Mutations in a nanobody designed against Endonuclease III

The target is Endonuclease III from Clostridia, or possibly one domain of it: MKNKANNIIAVLEEIYPNPKCGLDWGDDPYKLLIMAILSAQCTDARVNLVSKTLFQRFPKAEDMAKAELSEIEREIHSVGLYRSKAKALKDCCARICEVYGGEVPCEMNDLLTLRGVGRKVANLLRGDIFGLGGIVADTHCIRISGRLGFSDGKDPLKTEKALSKLIPLEKQSDFCHRIVLFGREVCISRAPKCKECKLKEYCEYCKL

The starting binder is a nanobody (VHH), numbered sequentially along its chain, as is the target: EVQLVESGGGLVQAGGSLRLSCVASGIDYRLKNMAWYRQPPGNERDWVATIRPKGTWYADSVKGRFTVSRDNAKNTLYLQMNSLEPEDTATYYCWDLDKKIWGQGTLVTVSS

The two are predicted to dock like this:
């Protein structure tokens, strides 16, 4: 299983040598936190567009925490689930200011106390901000790990746990970014392009 | 080509202090988004601290005892380690979060 994982990592590194987060967070942890909350059921392109004016209005967590809820809602109106997301942004930033000294915390248990932050968002933040690694078990990761035979292909937490044991810590964040690219290009949800797939010799789905 | 070279490790008694350095070299290379990791004997690498222009972060096991910093003029990353415990024994590595480059490592041994 680990030898199979190492081979798959090497192939993905060759295909996607420099994977990048699709959110334009500008190396600002506050911005990545906000954008990650907004990205639930929303494209990165939409989140990037909304974020330009959002951060002009609310450049720091303190500004978001003090803002009227209706003000936040107006700024993010074009994002799906904007009412619940606006409350999550305000409450999350209030807690950061009150409990974490105005800085995004790094520990999983601290991150999970923030409204709008589940394990997927927390692992993204831990990996991309702090270099801690972390498996971002999104729909691509869940589907593709299942097809490759690493997981059940259904449960996010089981997927996270299985991959965390197989992928070296320092490679976990980039592996997840590569899997997103691979899942959009090749191993798509319907009618995956298995004929062209460079992972097919390692893939249990392809052999069926 | 960019190289990261750690130094300052050694043998120290519990309760003591050490300062680790990570010197970066390479044409036009500047430290920006950096982390310290450590690898205890026979174990996997564990995260220790991260430094970015806008903040510093620490693992719970070292918070309050270790301080990450840098000197941009010397292109050098530092880890000040105070109140050292035997559990801090490890090879310490610096890591460039953007270029994905490890340093060579420097061994720290904390005796009881």
């Amino acid at each position: 299983m680990k030898n199979k994982a190492n081979n798959i990592i090497a192939v993905l590194e060759e295909i996607y040598p420099n994977p990048k987060c699709g959110l334009d967070w500008g190396d600002d942890p506050y911005k990545l936190l906000i954008m990650a909350i907004l990205s639930a059921q929303c494209t990165d392109a939409r989140v990037n567009l909304v974020s330009k004016t959002l951060f002009q209005r609310f450049p720091k967590a303190e500004d978001m925490a003090k803002a009227e809820l209706s003000e936040i809602e107006r700024e993010i109106h074009s994002v799906g689930l904007y009412r619940s997301k606006a409350k999550a942004l305000k409450d999350c930033c209030a807690r950061i200011c009150e409990v974490y000294g105005g800085e995004v915390p790094c520990e999983m248990n601290d991150l999970l106390t923030l409204r709008g932050v589940g394990r997927k968002v927390a692992n993204l933040l831990r990996g991309d901000i702090f270099g801690l690694g972390g498996i971002v078990a999104d729909t691509h990761c869940i589907r593709i790990s299942g097809r490759l035979g690493f997981s059940d292909g259904k449960d996010p937490l089981k997927t996270e746990k299985a991959l965390s044991k197989l992928i070296p810590l320092e490679k976990q964040s980039d592996f997840c970014h590569r899997i997103v690219l691979f899942g959009r290009e090749v191993c798509i949800s319907r009618a995956p392009k298995c004929k062209e797939c460079k992972l097919k010799e390692y893939c249990e789905y392809c052999k069926l | 080509e960019v190289q990261l070279v750690e130094s300052g490790g050694g043998l120290v008694q519990a309760g003591g202090s050490l300062r680790l350095s990570c010197v970066a070299s390479g044409i036009d290379y500047r430290l920006k988004n950096m982390a310290w990791y450590r690898q205890p004997p026979g174990n996997e690498r564990d995260w220790v601290a991260t430094i970015r222009p806008k903040g510093t972060w620490y693992a719970d096991s070292v918070k309050g005892r270790f301080t990450v910093s840098r000197d941009n003029a010397k292109n050098t990353l530092y880890l000040q380690m105070n109140s050292l415990e035997p559990e801090d024994t490890a090879t310490y590595y610096c890591w460039d979060l953007d270029k994905k480059i490890w340093g060579q490592g420097t061994l720290v041994t904390v005796s009881s």

All structures and effects described here are computational predictions, assessed at the binding interface rather than measured.

With N33D/L97Y/K100H in place, the binder is predicted to bind far worse than the starting design, which serves as the baseline. In the baseline, N33 in CDR1 grazes target D27, while in CDR3, L97 rests on target G131 and K100 forms a salt bridge with target D174. The mutant cannot be placed on the target with confidence. An acid beside D27 and a weakened positive charge beside D174 could both hurt, but the mutations cannot be judged separately.

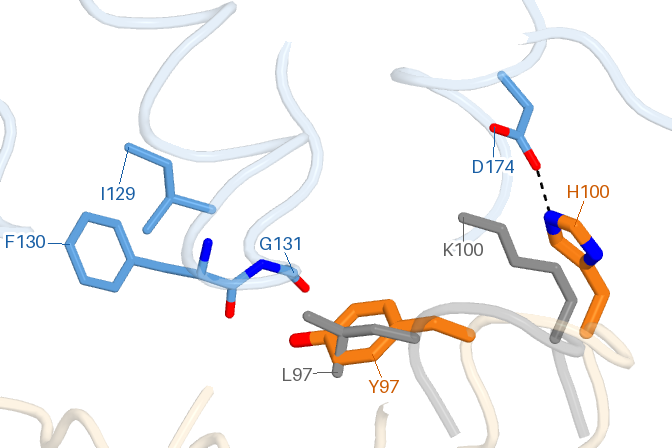
L97Y and K100H near target I129, F130, G131 and D174, with old side chains in gray, new ones in orange and target residues in blue. Here and below, any dashes link polar atoms that lie close in one sampled model; some don't hold up in repeat predictions, and the text doesn't count them.

In silico, T50Y should lower affinity sharply. T50, in CDR2, lies against target F130 and hydrogen bonds to its backbone. With tyrosine there, no reliable binding mode emerges, perhaps because the ring needs more room than the site offers.

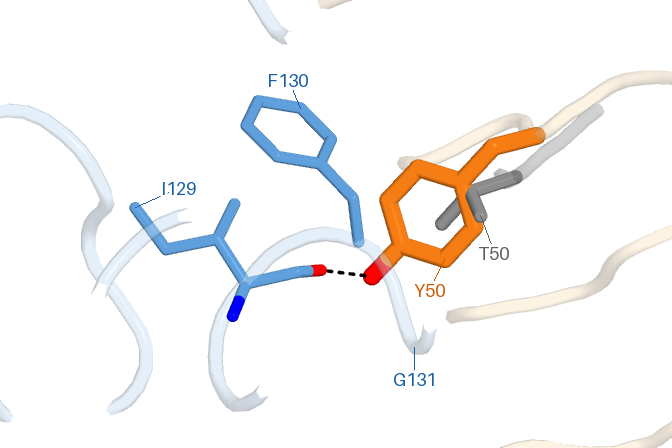
T50Y beside target I129, F130 and G131.

The T50P/R52K/K54N mutant, altered entirely in CDR2, is predicted to bind better and becomes the baseline. P50 gives up the hydrogen bond to the target F130 backbone but packs against both F130 and L132, a nonpolar surface suited to its ring. K52 keeps the arginine's salt bridge to target D27 and its contacts with I129, while trading W25 for P29. N54 loses the lysine's salt bridge and packing with target D28. Elsewhere, binder N33 gains a hydrogen bond to D27, binder W47 reaches target E107, and binder W57 leaves P29. The gain cannot be assigned to any single mutation.

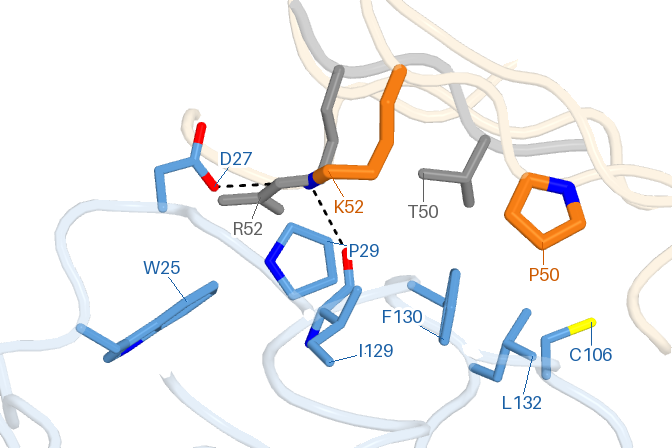
R52K and T50P with target W25, D27, P29, C106, I129, F130 and L132.

The expected effect of W57I/A59K/L97Y on affinity is detrimental. In CDR2, I57 still touches target C106 and F130 but lacks the tryptophan's hydrogen bond to the V104 backbone, and K59 finds no stable partner where alanine brushed target E107. Y97 extends from target G131 onto I129 and F130 and hydrogen bonds to the I129 backbone. However, binder K52 loses target D27 and P29, and binder D60 loses a backbone hydrogen bond with E107. The losses along CDR2 may outweigh the tyrosine's new contacts.

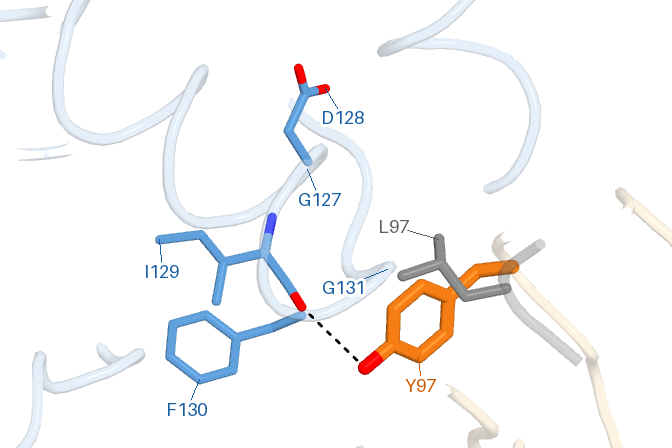
L97Y beside the target stretch from G127 to G131.

With L97I alone, the binder is predicted to bind better, and this mutation is carried forward. Leucine at this CDR3 position contacts only target G131, whereas isoleucine also reaches F130. The two residues have the same size and a similar hydrophobicity, so the benefit probably comes from shape: branching closer to the backbone seems to fit this surface better.

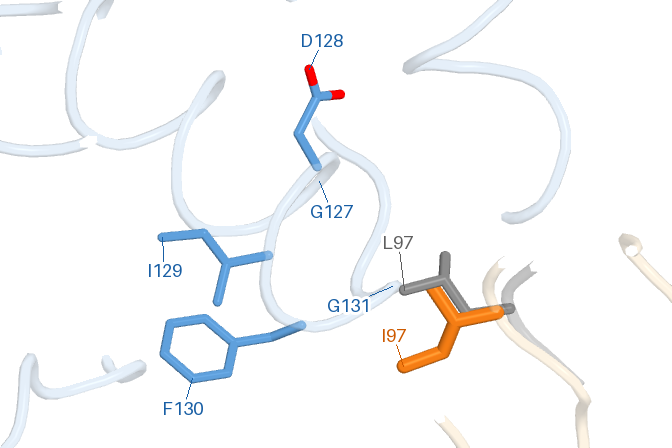
L97I with target G127, D128, I129, F130 and G131.

Modelling suggests that N33D/A59V/W95N should greatly reduce affinity. In the baseline, N33 hydrogen bonds to target D27, A59 lies at the edge of target E107, and W95 in CDR3 packs against target E170. The mutant yields no trustworthy complex. Aspartate may repel D27, and asparagine cannot supply the broad face of a tryptophan, although neither explanation is tested alone here.

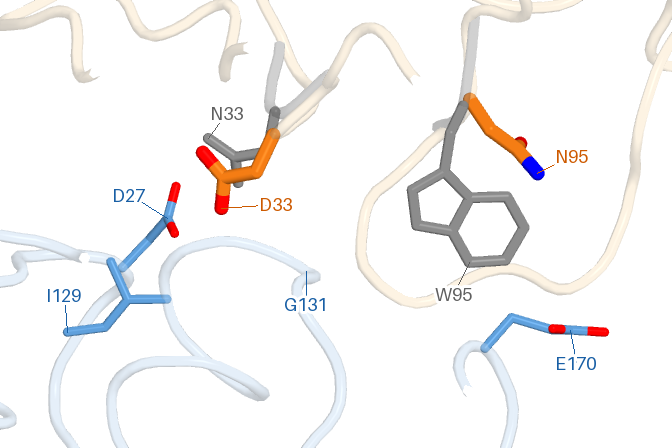
N33D and W95N, laid onto the earlier design's pose, near target D27, I129, G131 and E170.

The K32R/N33S/W95Y mutant is expected to bind far worse. These substitutions look conservative, yet none of the new residues holds a steady contact. CDR1 loses the K32 salt bridge and the N33 hydrogen bond to target D27, and position 95 loses target E170. Binder K52 also leaves target D27 and P29, and binder W57 loses its bond to the target V104 backbone. A new salt bridge between framework E44 and target K2 does not compensate. Such widespread changes suggest that the binder shifts on the target.

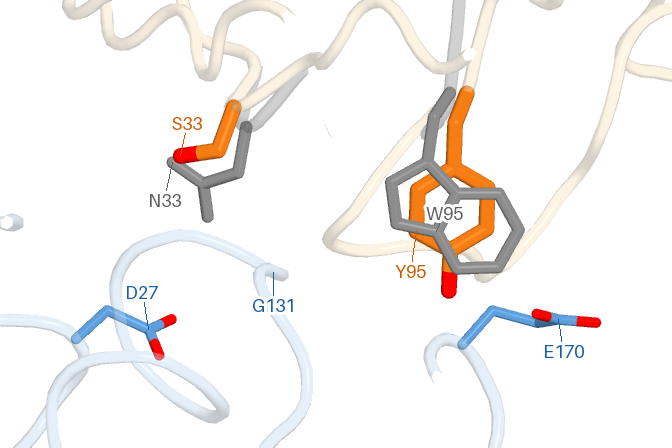
W95Y and N33S with target D27, G131 and E170.

For P50S, the computed effect on affinity is strongly detrimental. The proline's packing against target F130 and L132 gives way to an uncertain binding mode. Serine offers less nonpolar surface and leaves the backbone more flexible. Since tyrosine is also unfavorable here while threonine supports a complex, the position appears to need a compact residue with some hydrophobic bulk.

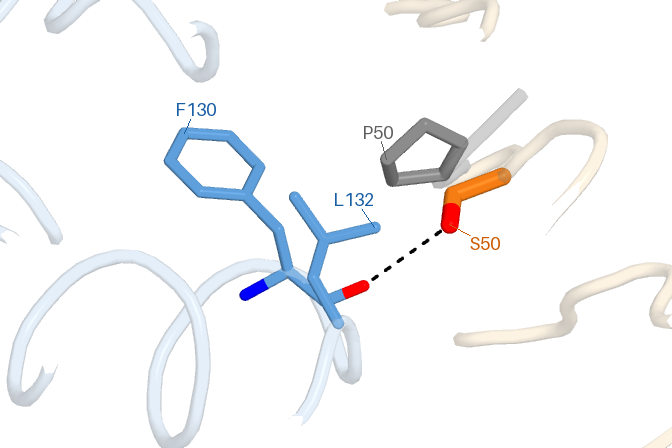
P50S next to target F130 and L132.

With I97T, the binder is predicted to bind worse. Threonine retains the contact with target G131 but loses F130, and nearby binder K100 loses its salt bridge to target D174. Threonine branches at the same point as isoleucine but is shorter and more polar, so branching alone seems insufficient without nonpolar reach.

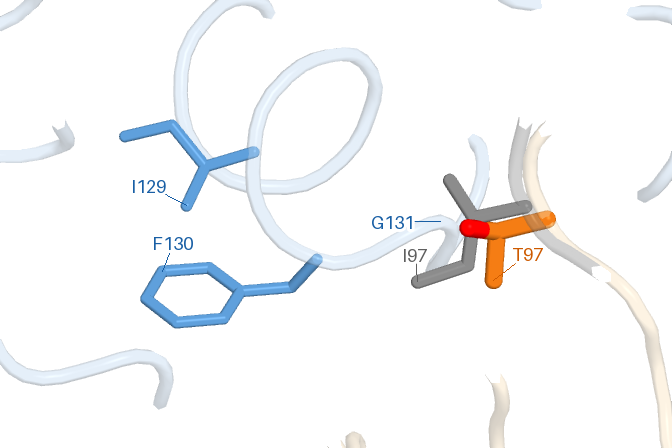
I97T beside target I129, F130 and G131.

In silico, W95H should lower affinity substantially. Tryptophan lies against target E170, while histidine makes no lasting contact with the target. Asparagine and tyrosine have appeared here only in combinations, so this mutant isolates the position and suggests that the larger, fused ring is needed to reach E170.

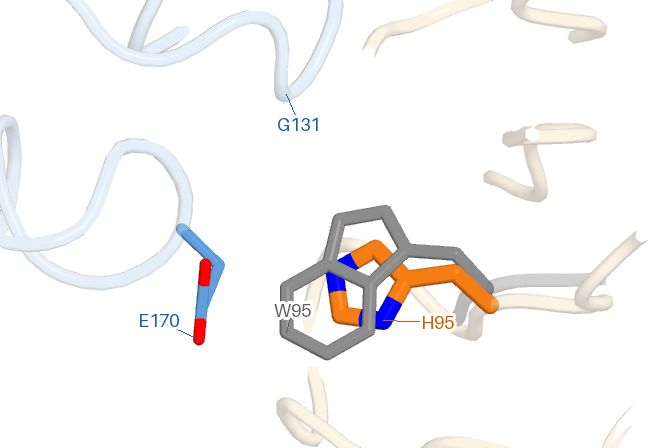
W95H with target G131 and E170.

The K32Y/P50F/A59G mutant is predicted to bind far worse. It removes the charge that pairs K32 with target D27, puts a bulky ring where P50 meets target F130 and L132, and strips the methyl group from A59 near target E107. No dependable pose results. Crowding at position 50 would agree with T50Y, but the other mutations may contribute.

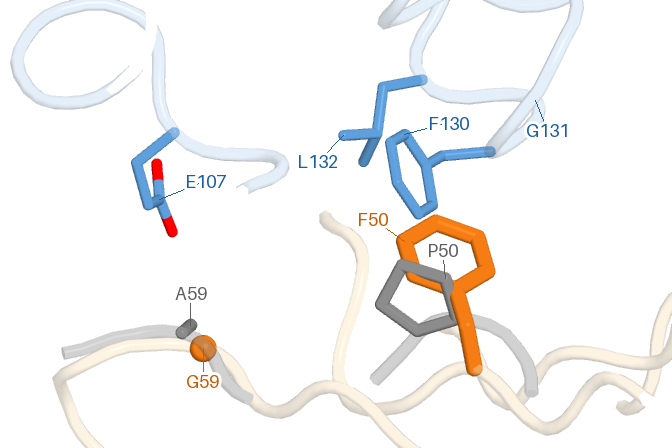
P50F and A59G near target E107, F130, G131 and L132.

No appreciable effect on affinity is expected from Y58V, and the baseline keeps its tyrosine. Either residue at this CDR2 position only skims target E107, which probably explains the tolerance. Binder E44 gains a salt bridge with target K2, and binder D60 comes near the like charge of target D110, with no evident net effect.

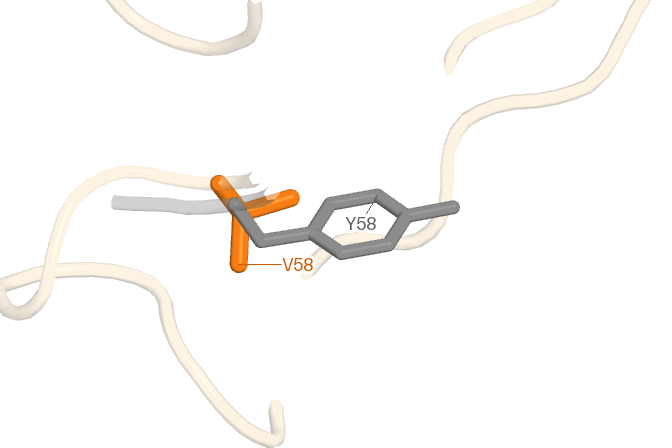
Y58V, with no target residue close enough to be drawn.

With N33Y in place, predicted binding is much weaker. Tyrosine packs against target D27 instead of hydrogen bonding to it. Binder K52 loses D27 and P29, and binder W57 loses its hydrogen bond to the target V104 backbone, while the salt bridge between binder E44 and target K2 appears again. The large ring plausibly disturbs the polar contacts around D27 and unsettles CDR2.

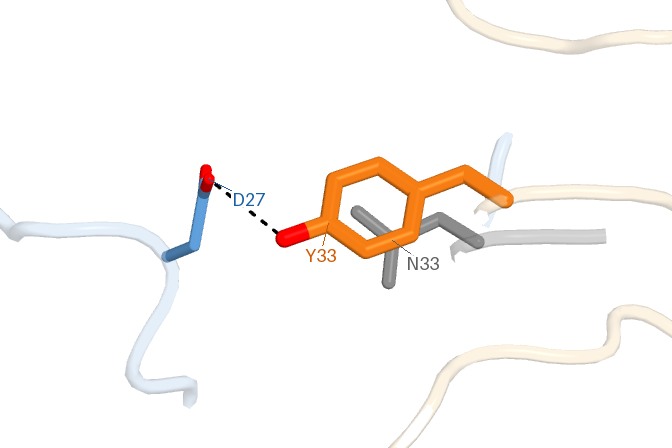
N33Y beside target D27.

By the same calculations, K52R should raise affinity, and the mutant becomes the baseline. This restores the starting residue in CDR2, now alongside P50, N54 and I97. Arginine keeps the lysine's salt bridge to target D27 and its packing on P29 and I129, and adds hydrogen bonds to the backbones of D27 and I129. Its guanidinium group can donate in several directions, which likely accounts for the gain, even though binder D98 now sits near the like-charged D27. The earlier improvement from T50P/R52K/K54N may therefore have come despite R52K.

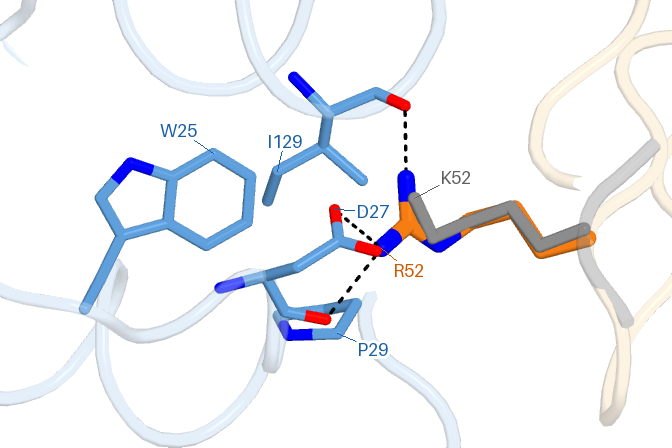
K52R with target W25, D27, P29 and I129.

The K100F mutant is modelled as binding far worse. Phenylalanine still touches target D174 but cannot form the lysine's salt bridge. Binder W95 gains contact with target G131, and binder W57 loses its bond to the target V104 backbone. The acidic side chain of D174 appears to need a charged partner, for which packing is a poor substitute.

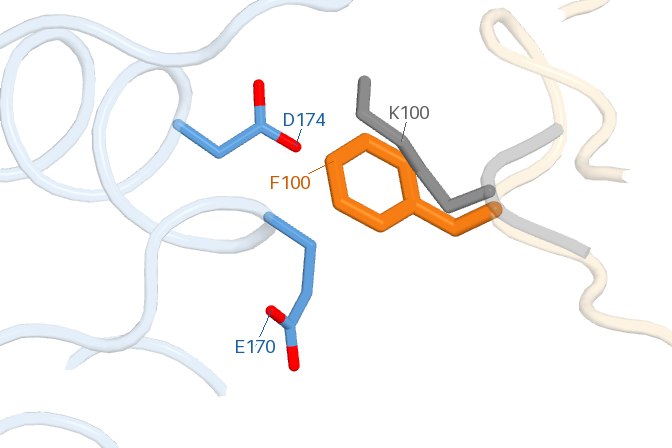
K100F near target E170 and D174.

The predicted effect of I97G on affinity is severely detrimental. Without a side chain, position 97 loses both target F130 and G131. Binder W95 gains a hydrogen bond to the G131 backbone and binder D98 no longer sits close to target D27, but neither change makes up the loss. The penalty exceeds that of threonine, consistent with a need for nonpolar bulk, though a more flexible CDR3 may also contribute.

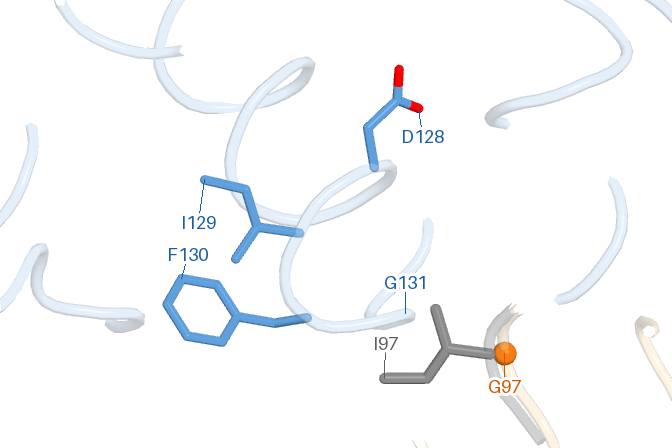
I97G with target D128, I129, F130 and G131.

With P50W/R52M/W57M, the binder is expected to bind much more weakly. In the baseline, P50 fits against target F130 and L132, R52 engages target D27, P29 and I129, and W57 covers target E103, P105, C106 and F130 while bonding to the V104 backbone. The mutant has no convincing placement. Tryptophan probably crowds position 50, and methionine can reproduce neither the arginine's charge nor the hydrogen bond donors of R52 and W57, but the individual costs are unresolved.

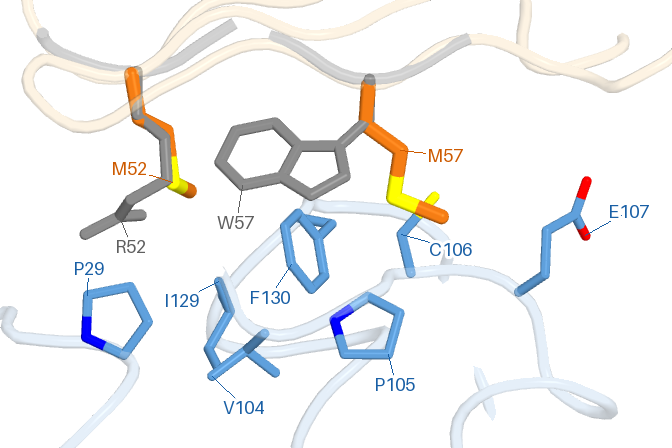
W57M and R52M, laid onto the earlier design's pose, near target P29, V104 to E107, I129 and F130.

In silico, K32H/N33K/R52S should weaken binding greatly. K33 forms a salt bridge with target D27 in place of the asparagine's hydrogen bond, and binder D98 is no longer close to that acid. However, H32 and S52 hold no stable contacts, so their salt bridges to D27 disappear along with the arginine's packing and backbone bonds. A lysine at position 33 apparently cannot replace that network.

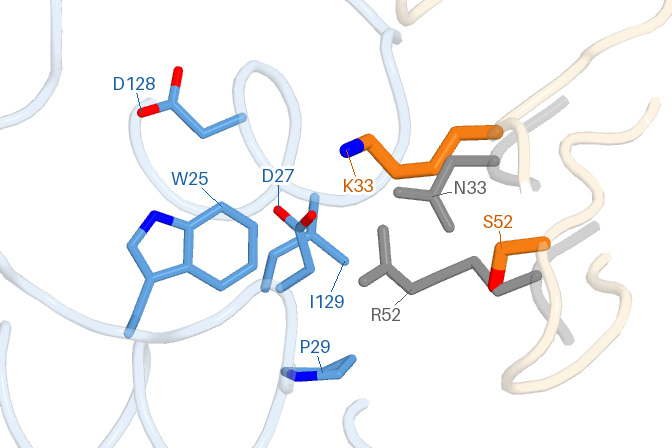
R52S and N33K with target W25, D27, P29, D128 and I129.

The best design overall carries T50P/K54N/L97I, with R52 restored. It has a confidently modelled interface and is predicted to bind far better than the starting design. Its sequence is: EVQLVESGGGLVQAGGSLRLSCVASGIDYRLKNMAWYRQPPGNERDWVAPIRPNGTWYADSVKGRFTVSRDNAKNTLYLQMNSLEPEDTATYYCWDIDKKIWGQGTLVTVSS

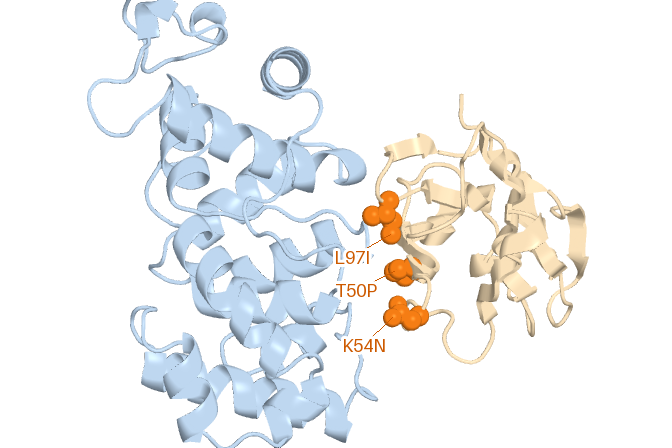
The final complex, with the target in pale blue, the binder in pale orange and side chains that differ from the start as orange spheres.

The predictions favor close nonpolar packing around target F130, G131 and L132. Binder position 50 appears to need a compact residue with hydrophobic surface, and the best design uses proline. At position 97, isoleucine does better than leucine, threonine or glycine. Tryptophans extend this surface, with binder W47 on target C106, E107 and L132, W57 along the target loop from E103 to C106, and W95 and W102 on target E170. Of these, only W95 is tested alone. Framework Y37 adds a hydrogen bond to the target G131 backbone.

At the target's acidic residues, the predictions favor positive charges and hydrogen bond donors. Target D27 is served by binder K32, N33 and R52, with arginine preferred over lysine at 52, probably because it also bonds to the target backbone. Target D174 pairs with binder K100. The models argue against aromatic residues or serine at position 50, tyrosine at 33, histidine at 95, phenylalanine at 100, and combinations that strip D27 of its partners. Position 58 tolerates valine without predicted gain, and the like charges of binder D60 near target E107 and binder D98 near target D27 remain untested.